# Mutating a nanobody against SecB

The target was the preprotein translocase subunit SecB from Bacteroidales.

Target sequence: MKNKKSDFKEISISLKKIQDCKFYYNLDFKCNQESLKEDKLPYNVIVKYFLSYELEEDLFYINISIIYEEKDNPILEAENRFTFHIKELKKLIKVQSSTSFALEVDFLPTLINVAIGTMRGIIFSRTGSSSLSDYPLPMISMNELTPTDQ

Starting nanobody, numbered sequentially along the chain: QVQLQESGGGLVQAGGSLRLTCALSERTDSLLSMGWFRQPPGKEREFVASLNWIFGSTHYTDSVKGRFTISRDNAENTLYLQMNSLKTEDTAVYYCAAGNSVDSRRAKYYDYWGQGTQVTVSS

In silico complex, binder last:
């Protein structure tokens, strides 16, 4: 019986580092009581991603930037950089230019969800005694990250 | 730099259909959201639809829900807006936009813009 290589993709991924990049919080912010009565978030939530890599070390970076704002006024800004080691990363990335690449994305939603979950904990820890304590960063249904004022 | 090019606009009768196309100069796995905005005559640019590259989620402004469909073709580096059951109030210049936000209905969160394509819906 011939041994056959696995027909399944196996991707070895580990989280190596979490770095603080930015944290801002307006301590004077108070929630609008009318917004609380409408089952809406009292502010807009914007989530941004920046993806980058270092192929010689098999490192993949995800910067998550979370912004809370009310009518274009920032309430909270938090950015952290997540460093993942992904075995044989160069086989998963096709470089297209100095500013562009393509990757096998079947693992990317999982890594982003891990990073967003961590951001929820960071924000809770840094704002836990504030008016935001009742409103954790929403779970990843992308619909819950959509501004509610429209 | 990523560059966006719209096409597919034109003149169509009410009730008709058009498909707008937005060609991207590069594969966009590093961009997270793409969207369509429109500027009706004499009005401000307004949100139409958005698509998140990573999660595949879509959002539509209320006036186009059920009539318009946003989609993408990764192999062709292309974003589409399928516009069915067109109404005269859909007359506008339509813009394709791209950014690194998960989902945004606001133009300020989009970093790259096309030059627009005219859609005119006659009665």
């Amino acid at each position: 019986m011939k041994n056959k290589k696995s027909d399944f993709k196996e991707i070895s991924i580990s989280l190596k580092k979490i770095q603080d990049c930015k944290f801002y919080y307006n301590l004077d912010f108070k929630c609008n009581q009318e917004s609380l009565k409408e089952d809406k978030l009292p502010y807009n939530v914007i989530v941004k991603y920046f993806l980058s890599y270092e192929l010689e070390e098999d490192l993949f970076y995800i910067n998550i930037s979370i912004i809370y704002e009310e009518k274009d006024n920032p309430i909270l800004e938090a950015e952290n950089r997540f460093t993942f080691h992904i075995k044989e990363l160069k086989k998963l990335i096709k470089v297209q230019s100095s500013t562009s690449f393509a990757l096998e994305v079947d693992f990317l939603p999982t890594l982003i969800n891990v990073a967003i979950g961590t951001m929820r904990g960071i924000i809770f820890s840094r704002t836990g005694s504030s008016s935001l304590s009742d409103y954790p960063l929403p779970m990843i249904s992308m619909n819950e990250l959509t501004p509610t004022d429209q | 730099q990523v560059q966006l090019q719209e096409s597919g606009g034109g003149l169509v009768q009410a009730g008709g259909s058009l498909r707008l196309t937005c060609a991207l100069s590069e594969r966009t796995d590093s961009l997270l959201s793409m969207g369509w905005f429109r500027q009706p005559p004499g009005k401000e640019r307004e949100f139409v639809a958005s698509l998140n590259w990573i999660f595949g989620s879509t959002h539509y402004t209320d006036s186009v829900k059920g009539r318009f469909t946003i989609s993408r073709d990764n192999a062709e580096n292309t974003l589409y807006l399928q516009m069915n059951s067109l109404k005269t109030e859909d007359t506008a210049v339509y813009y394709c936009a791209a950014g690194n936000s998960v989902d945004s209905r606001r133009a300020k969160y989009y970093d790259y813009w096309g030059q627009g394509t005219q859609v005119t819906v006659s009665s």

All structures and binding effects here are computed estimates that only experiments could confirm.

## CDR1 and the target's strands

The first mutation, Asp29Gly in CDR1, was predicted to make the nanobody stick less tightly than the starting design, which served as the baseline. Asp29 had hydrogen bonded to the backbone of target Leu103, and the mutant could not be placed reliably on SecB. Glycine has no side chain to make that bond and also loosens a loop, so either change could have contributed.

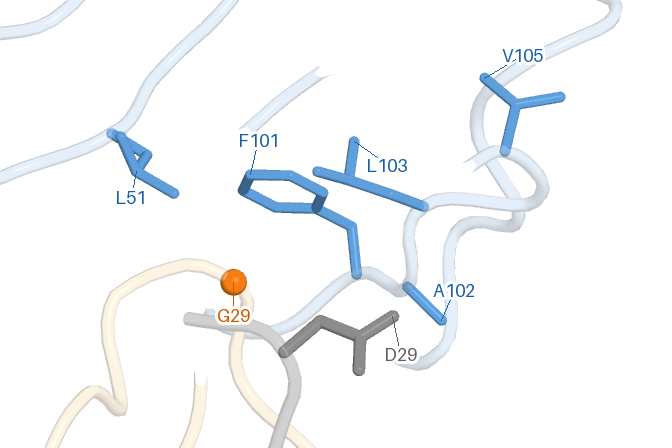
Asp29Gly is shown near target Phe101, Ala102 and Leu103, with the old side chain in gray, the new one in orange and target residues in blue. Each close-up shows one of several predicted models, with close polar atoms joined by dashes; a bond that most other predictions lack is treated as absent in the text.

Against the same baseline, Leu32Lys, also in CDR1, sharply lowered predicted affinity. Leu32 had rested against target Tyr49, whereas the lysine mutant had no dependable binding pose. My reading is that a charged amine suited this aromatic surface poorly, particularly with the target's own Lys48 close by.

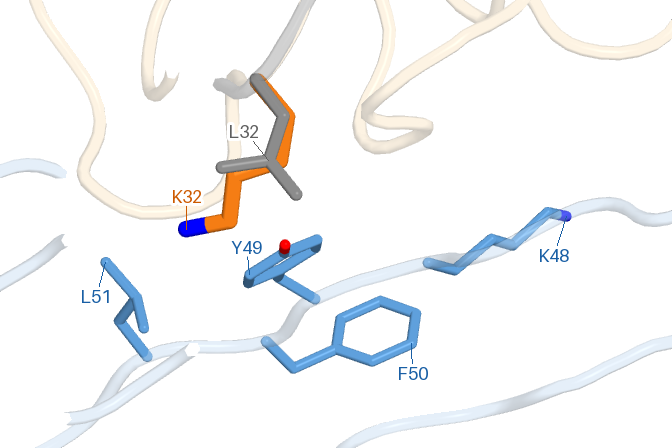
Leu32Lys, laid onto the earlier design's pose, is shown with target Lys48, Tyr49 and Phe50.

## CDR3 and the acidic patch

Under Arg106Ser in CDR3, computed affinity moved downward. Arg106 had formed salt bridges with target Glu69 and Asp72, which a short, neutral serine cannot do, and the modelled complex became uncertain. In the starting design, at least, that charge pairing seemed to help hold the nanobody in place.

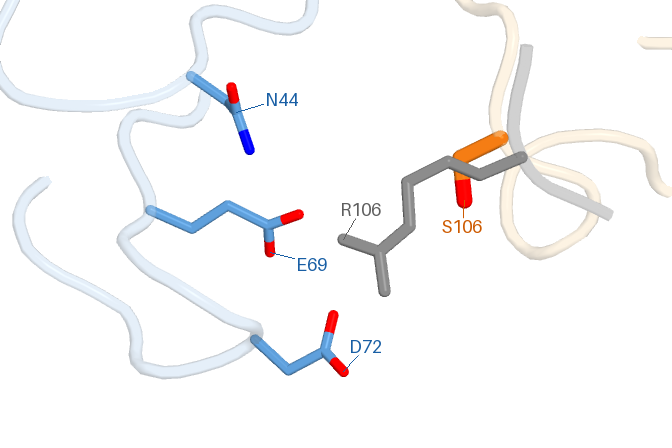
Arg106Ser is shown with target Asn44, Glu69 and Asp72.

Arg106Ala likewise made the nanobody stick less tightly in the predictions. A methyl group offers nothing to the target's carboxylates, and again no trustworthy pose emerged. Since serine and alanine behaved alike, the likely cause in this background was the missing arginine rather than the character of its replacement.

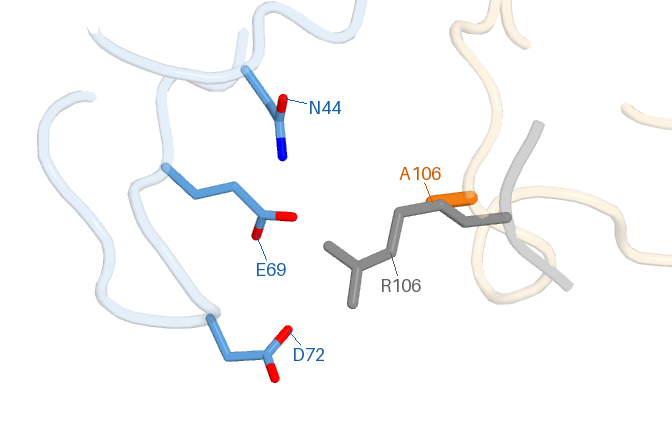
Arg106Ala is shown beside target Asn44, Glu69 and Asp72.

Relative to the baseline, Tyr109Arg in CDR3 reduced expected affinity. The tyrosine had lain against target Ile46 and hydrogen bonded to Glu69, while the mutant's position on the target was unresolved. Arginine could in principle pair with that glutamate, but it probably made a poor substitute for an aromatic ring against the isoleucine.

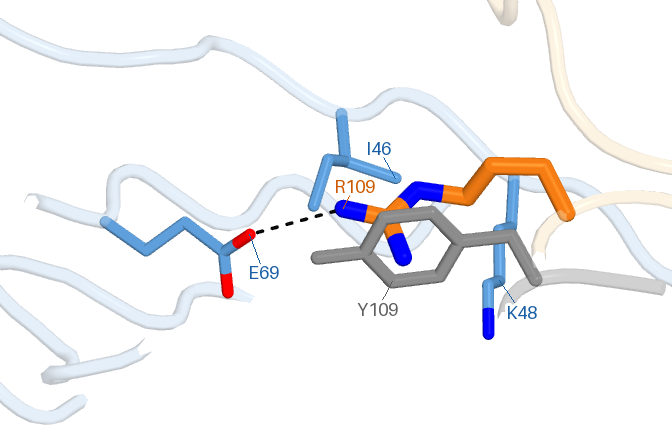
Tyr109Arg is shown with target Ile46, Lys48 and Glu69.

With Lys108Glu, one residue earlier, modelled affinity fell. Lys108 had shared the salt bridges to target Glu69 and Asp72, and reversing its charge left no convincing arrangement of the complex. A carboxylate here would presumably be repelled by the same acids that had attracted the lysine. The starting design remained the baseline.

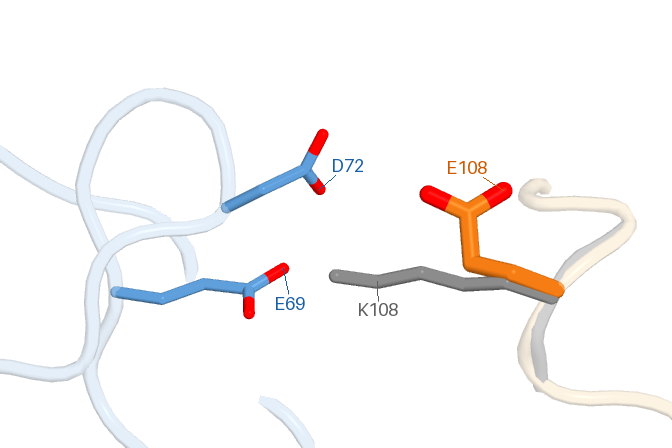
Lys108Glu, superimposed on the earlier design's pose, is shown with target Glu69 and Asp72.

## The CDR1 loop and the Ile46 site

Thr28Asp in CDR1 was predicted to make the nanobody hold the target more tightly. Thr28 had made no consistent contact, but the aspartate settled against target Ser100. Elsewhere, binder Arg27 lost its backbone hydrogen bond to that serine, and binder Ile54 lost contact with target Ile112. A short polar side chain may have fitted well beside the serine, although this exchange of contacts does not fully explain the gain. The mutant became the baseline.

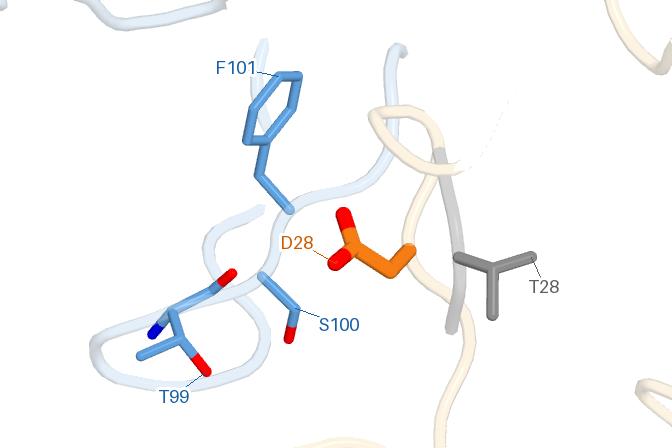
Thr28Asp is shown with target Thr99, Ser100 and Phe101.

On this new baseline, Tyr109Trp kept predicted affinity about level. The tryptophan retained the contact with target Ile46 and reached Lys48 and Ile67, but gave up the tyrosine's hydrogen bond to Glu69. Binder Asp29 also gained a contact with target Leu103. Broader packing plausibly offset the lost bond, and the contrast with arginine suggested that an aromatic ring was what mattered here. Tyrosine was retained.

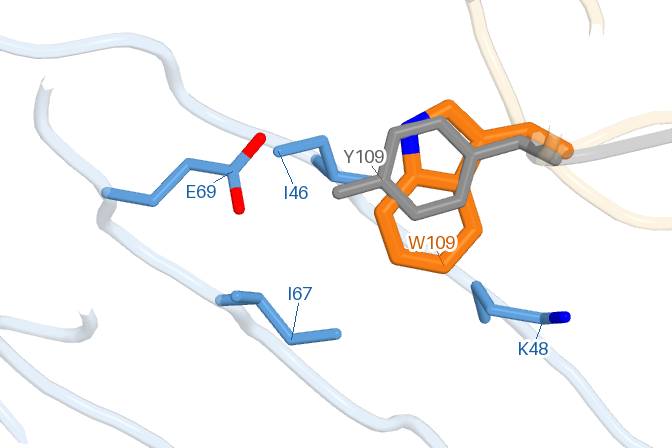
Tyr109Trp is shown among target Ile46, Lys48, Ile67 and Glu69.

Under Asp28Glu, computed affinity dropped steeply. Where aspartate had nestled against target Ser100, glutamate yielded no reliable pose. The two carry the same charge and differ by one methylene, so negative charge alone was evidently insufficient. The position probably depended on side-chain length or on the loop shape that aspartate supported, and Asp28 stayed.

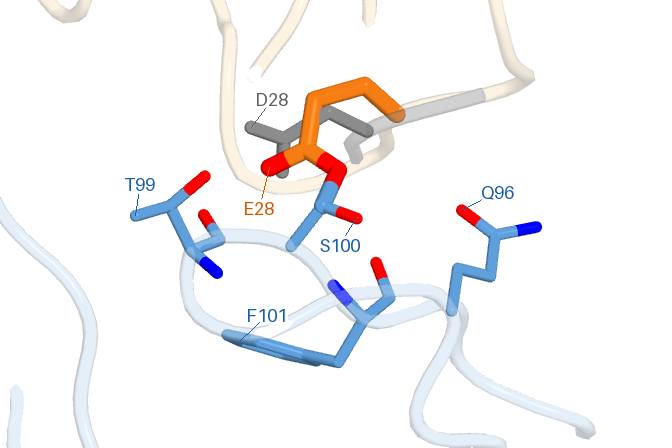
Asp28Glu is shown with target Gln96, Thr99, Ser100 and Phe101.

Ser30Asn, further along CDR1, made the modelled nanobody stick more tightly. Serine had touched target Phe101, whereas asparagine lay against Phe50 and Leu51 and hydrogen bonded to the Leu51 backbone. An amide is a good partner for exposed backbone groups on a strand, and its extra reach probably made that bond possible. Asn30 joined Asp28 in the baseline.

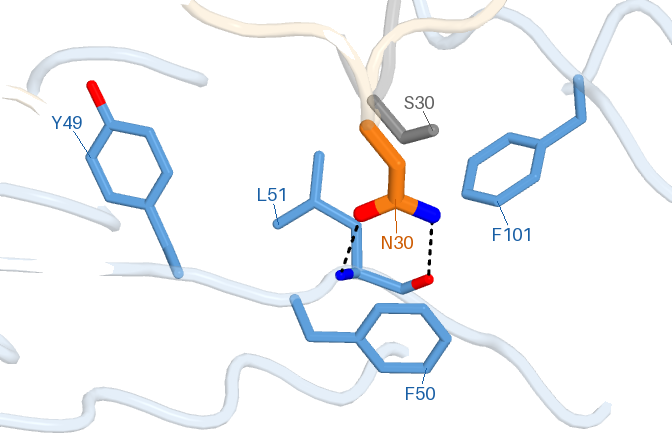
Ser30Asn is shown with target Phe50, Leu51 and Phe101.

Compared with that baseline, Asp29Tyr lowered expected affinity. Tyrosine preserved the main-chain hydrogen bond to target Phe101 and the contact with Ala102, and it added packing against Phe101 and Leu103. Binder Arg27 even gained a backbone hydrogen bond to target Gln96. What disappeared was the aspartate's bond to the Leu103 backbone. Glycine could not make that bond either, so I infer that it was worth more than the added surface.

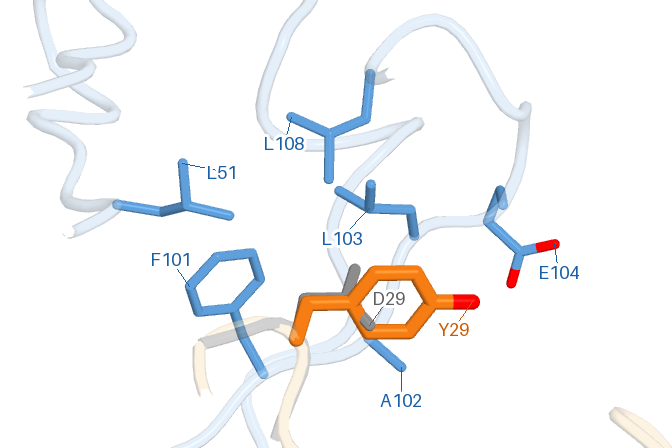
Asp29Tyr is shown beside target Phe101, Ala102 and Leu103.

Under Leu32Tyr, predicted affinity hardly moved. The tyrosine still leaned on target Tyr49 and added a hydrogen bond to its backbone, while binder Ser101 picked up a contact with target Lys48. However, binder Asn100 lost its hydrogen bonds to the Tyr49 backbone, and binder Arg27 came away from target Ala102. Gains and losses seemed to cancel. The site thus tolerated a bulky neutral residue far better than lysine, but Leu32 was kept.

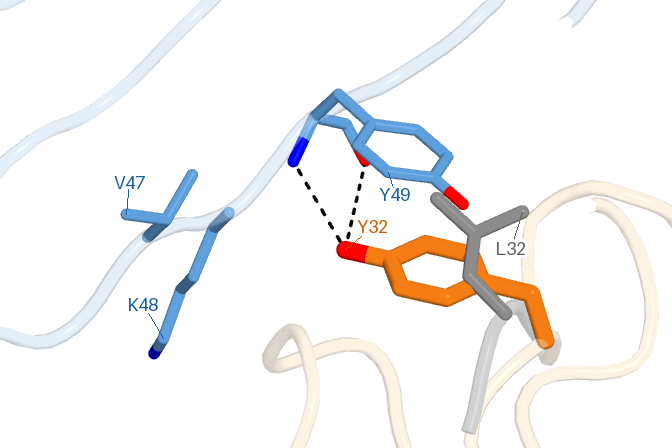
Leu32Tyr is shown with target Val47, Lys48 and Tyr49.

## CDR3 and the CDR2 rim

Arg106Ser, now made in the baseline carrying Asp28 and Asn30, left the nanobody sticking about as tightly as before in the predictions. The salt bridges to target Glu69 and Asp72 vanished, and serine found no lasting partner. The same mutation had been unfavorable in the starting design, so the altered CDR1 may have made the complex less dependent on this arginine. With nothing gained, Arg106 remained.

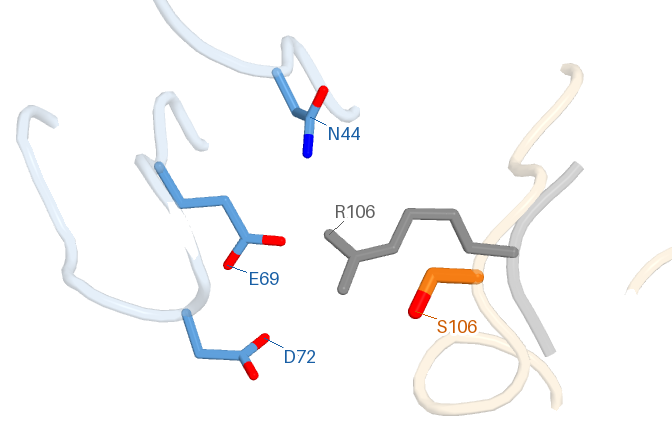
Arg106Ser is shown with target Asn44, Glu69 and Asp72.

Asp103Gly in CDR3 kept computed affinity near baseline. The aspartate had no persistent target contact, and glycine only grazed target Thr146. This side chain apparently contributed little to the interface, and the mutation was not carried forward.

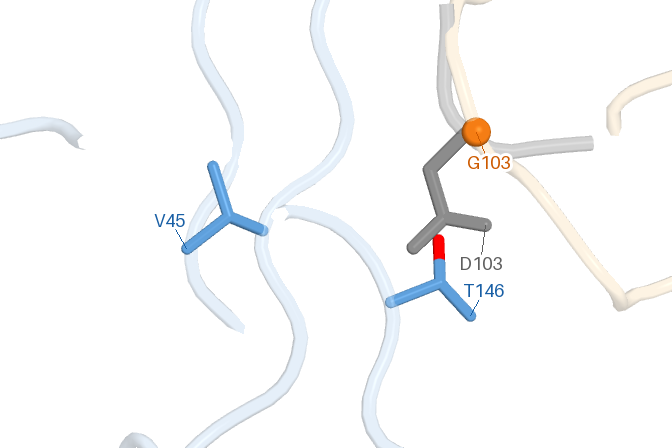
Asp103Gly is shown with target Val45 and Thr146.

Under Val102Leu, also in CDR3, modelled affinity moved upward. Leucine kept valine's main-chain hydrogen bond to target Val47 and touched the same residues, Val47, Tyr49 and Ile140. The larger side chain may have filled this hydrophobic site more completely, though the unchanged partners cannot establish that. Binder Asp29 also gained a backbone hydrogen bond to target Tyr49, binder Ile54 regained contact with target Ile112, and binder Leu32 stopped packing against Tyr49. Leu102 entered the baseline.

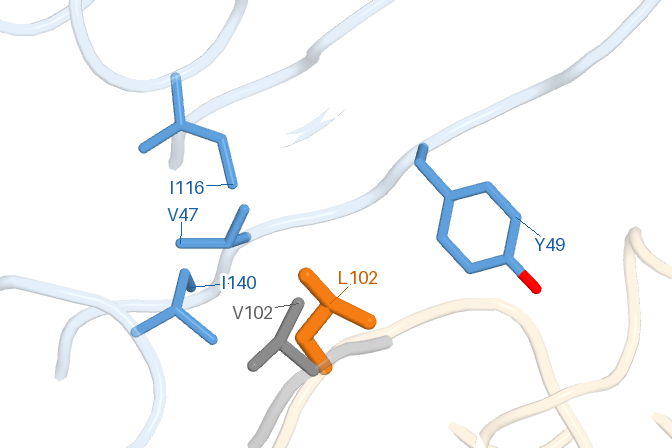
Val102Leu is shown among target Val47, Tyr49, Ile116 and Ile140.

Ser57Thr in CDR2 was expected to leave the nanobody's grip much as it was. Serine had touched target Ser141, and threonine touched Glu144 instead. Swapping one small hydroxyl residue for another seemed merely to exchange peripheral contacts, so Ser57 stayed.

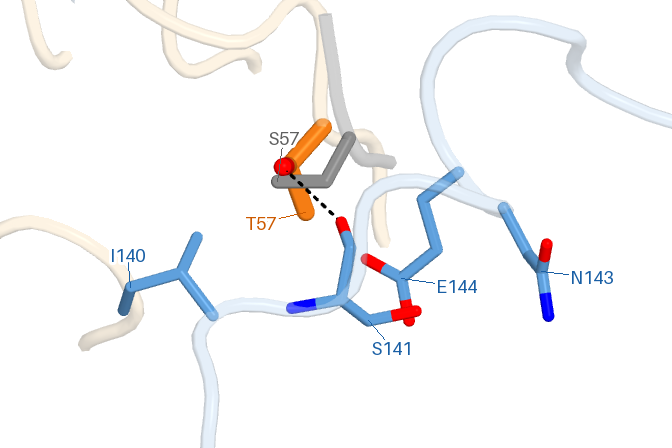
Ser57Thr is shown with target Ser141, Asn143 and Glu144.

## The assembled interface

The best design carried Thr28Asp, Ser30Asn and Val102Leu. It was predicted to bind far better than the starting nanobody, and its interface was modelled with confidence.

Final sequence: QVQLQESGGGLVQAGGSLRLTCALSERDDNLLSMGWFRQPPGKEREFVASLNWIFGSTHYTDSVKGRFTISRDNAENTLYLQMNSLKTEDTAVYYCAAGNSLDSRRAKYYDYWGQGTQVTVSS

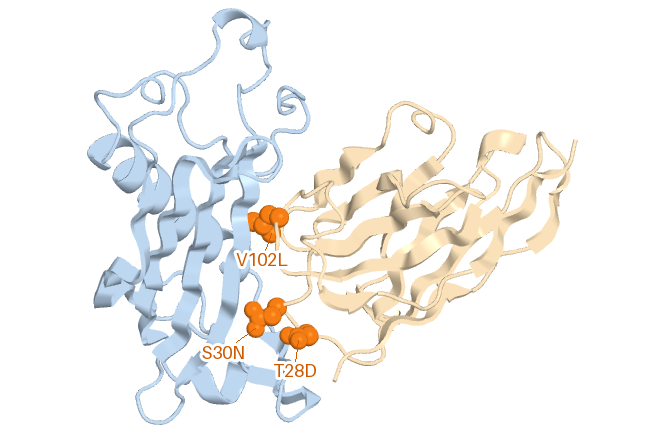
The whole final complex is shown with the target in pale blue, the binder in pale orange and the side chains that differ from the start as orange spheres.

## What SecB wants from a binder

The predictions favored a binder that hydrogen bonded to the backbone of the target's strands. In CDR1, that meant aspartate at 29 for target Leu103 and asparagine at 30 for target Leu51, with a short aspartate at 28 beside target Ser100. In CDR3, Asn100 and Leu102 paired through their main chains with target Tyr49 and Val47.

Around those bonds, the models preferred well-fitted nonpolar side chains: leucine over valine at binder position 102, leucine or tyrosine at 32 near target Tyr49, and tyrosine or tryptophan at 109 against target Ile46. Binder Ile54 and Phe55 covered the target helix at Pro109 and Ile112, although neither was mutated. The target's Glu69 and Asp72 favored positive partners at binder positions 106 and 108, with Arg106 becoming dispensable once CDR1 had changed. Positions 57 and 103 tolerated the substitutions tried.

The predictions argued most strongly against lysine at binder position 32 and glutamate at 28. They also disfavored glycine or tyrosine at 29, glutamate at 108 and arginine at 109.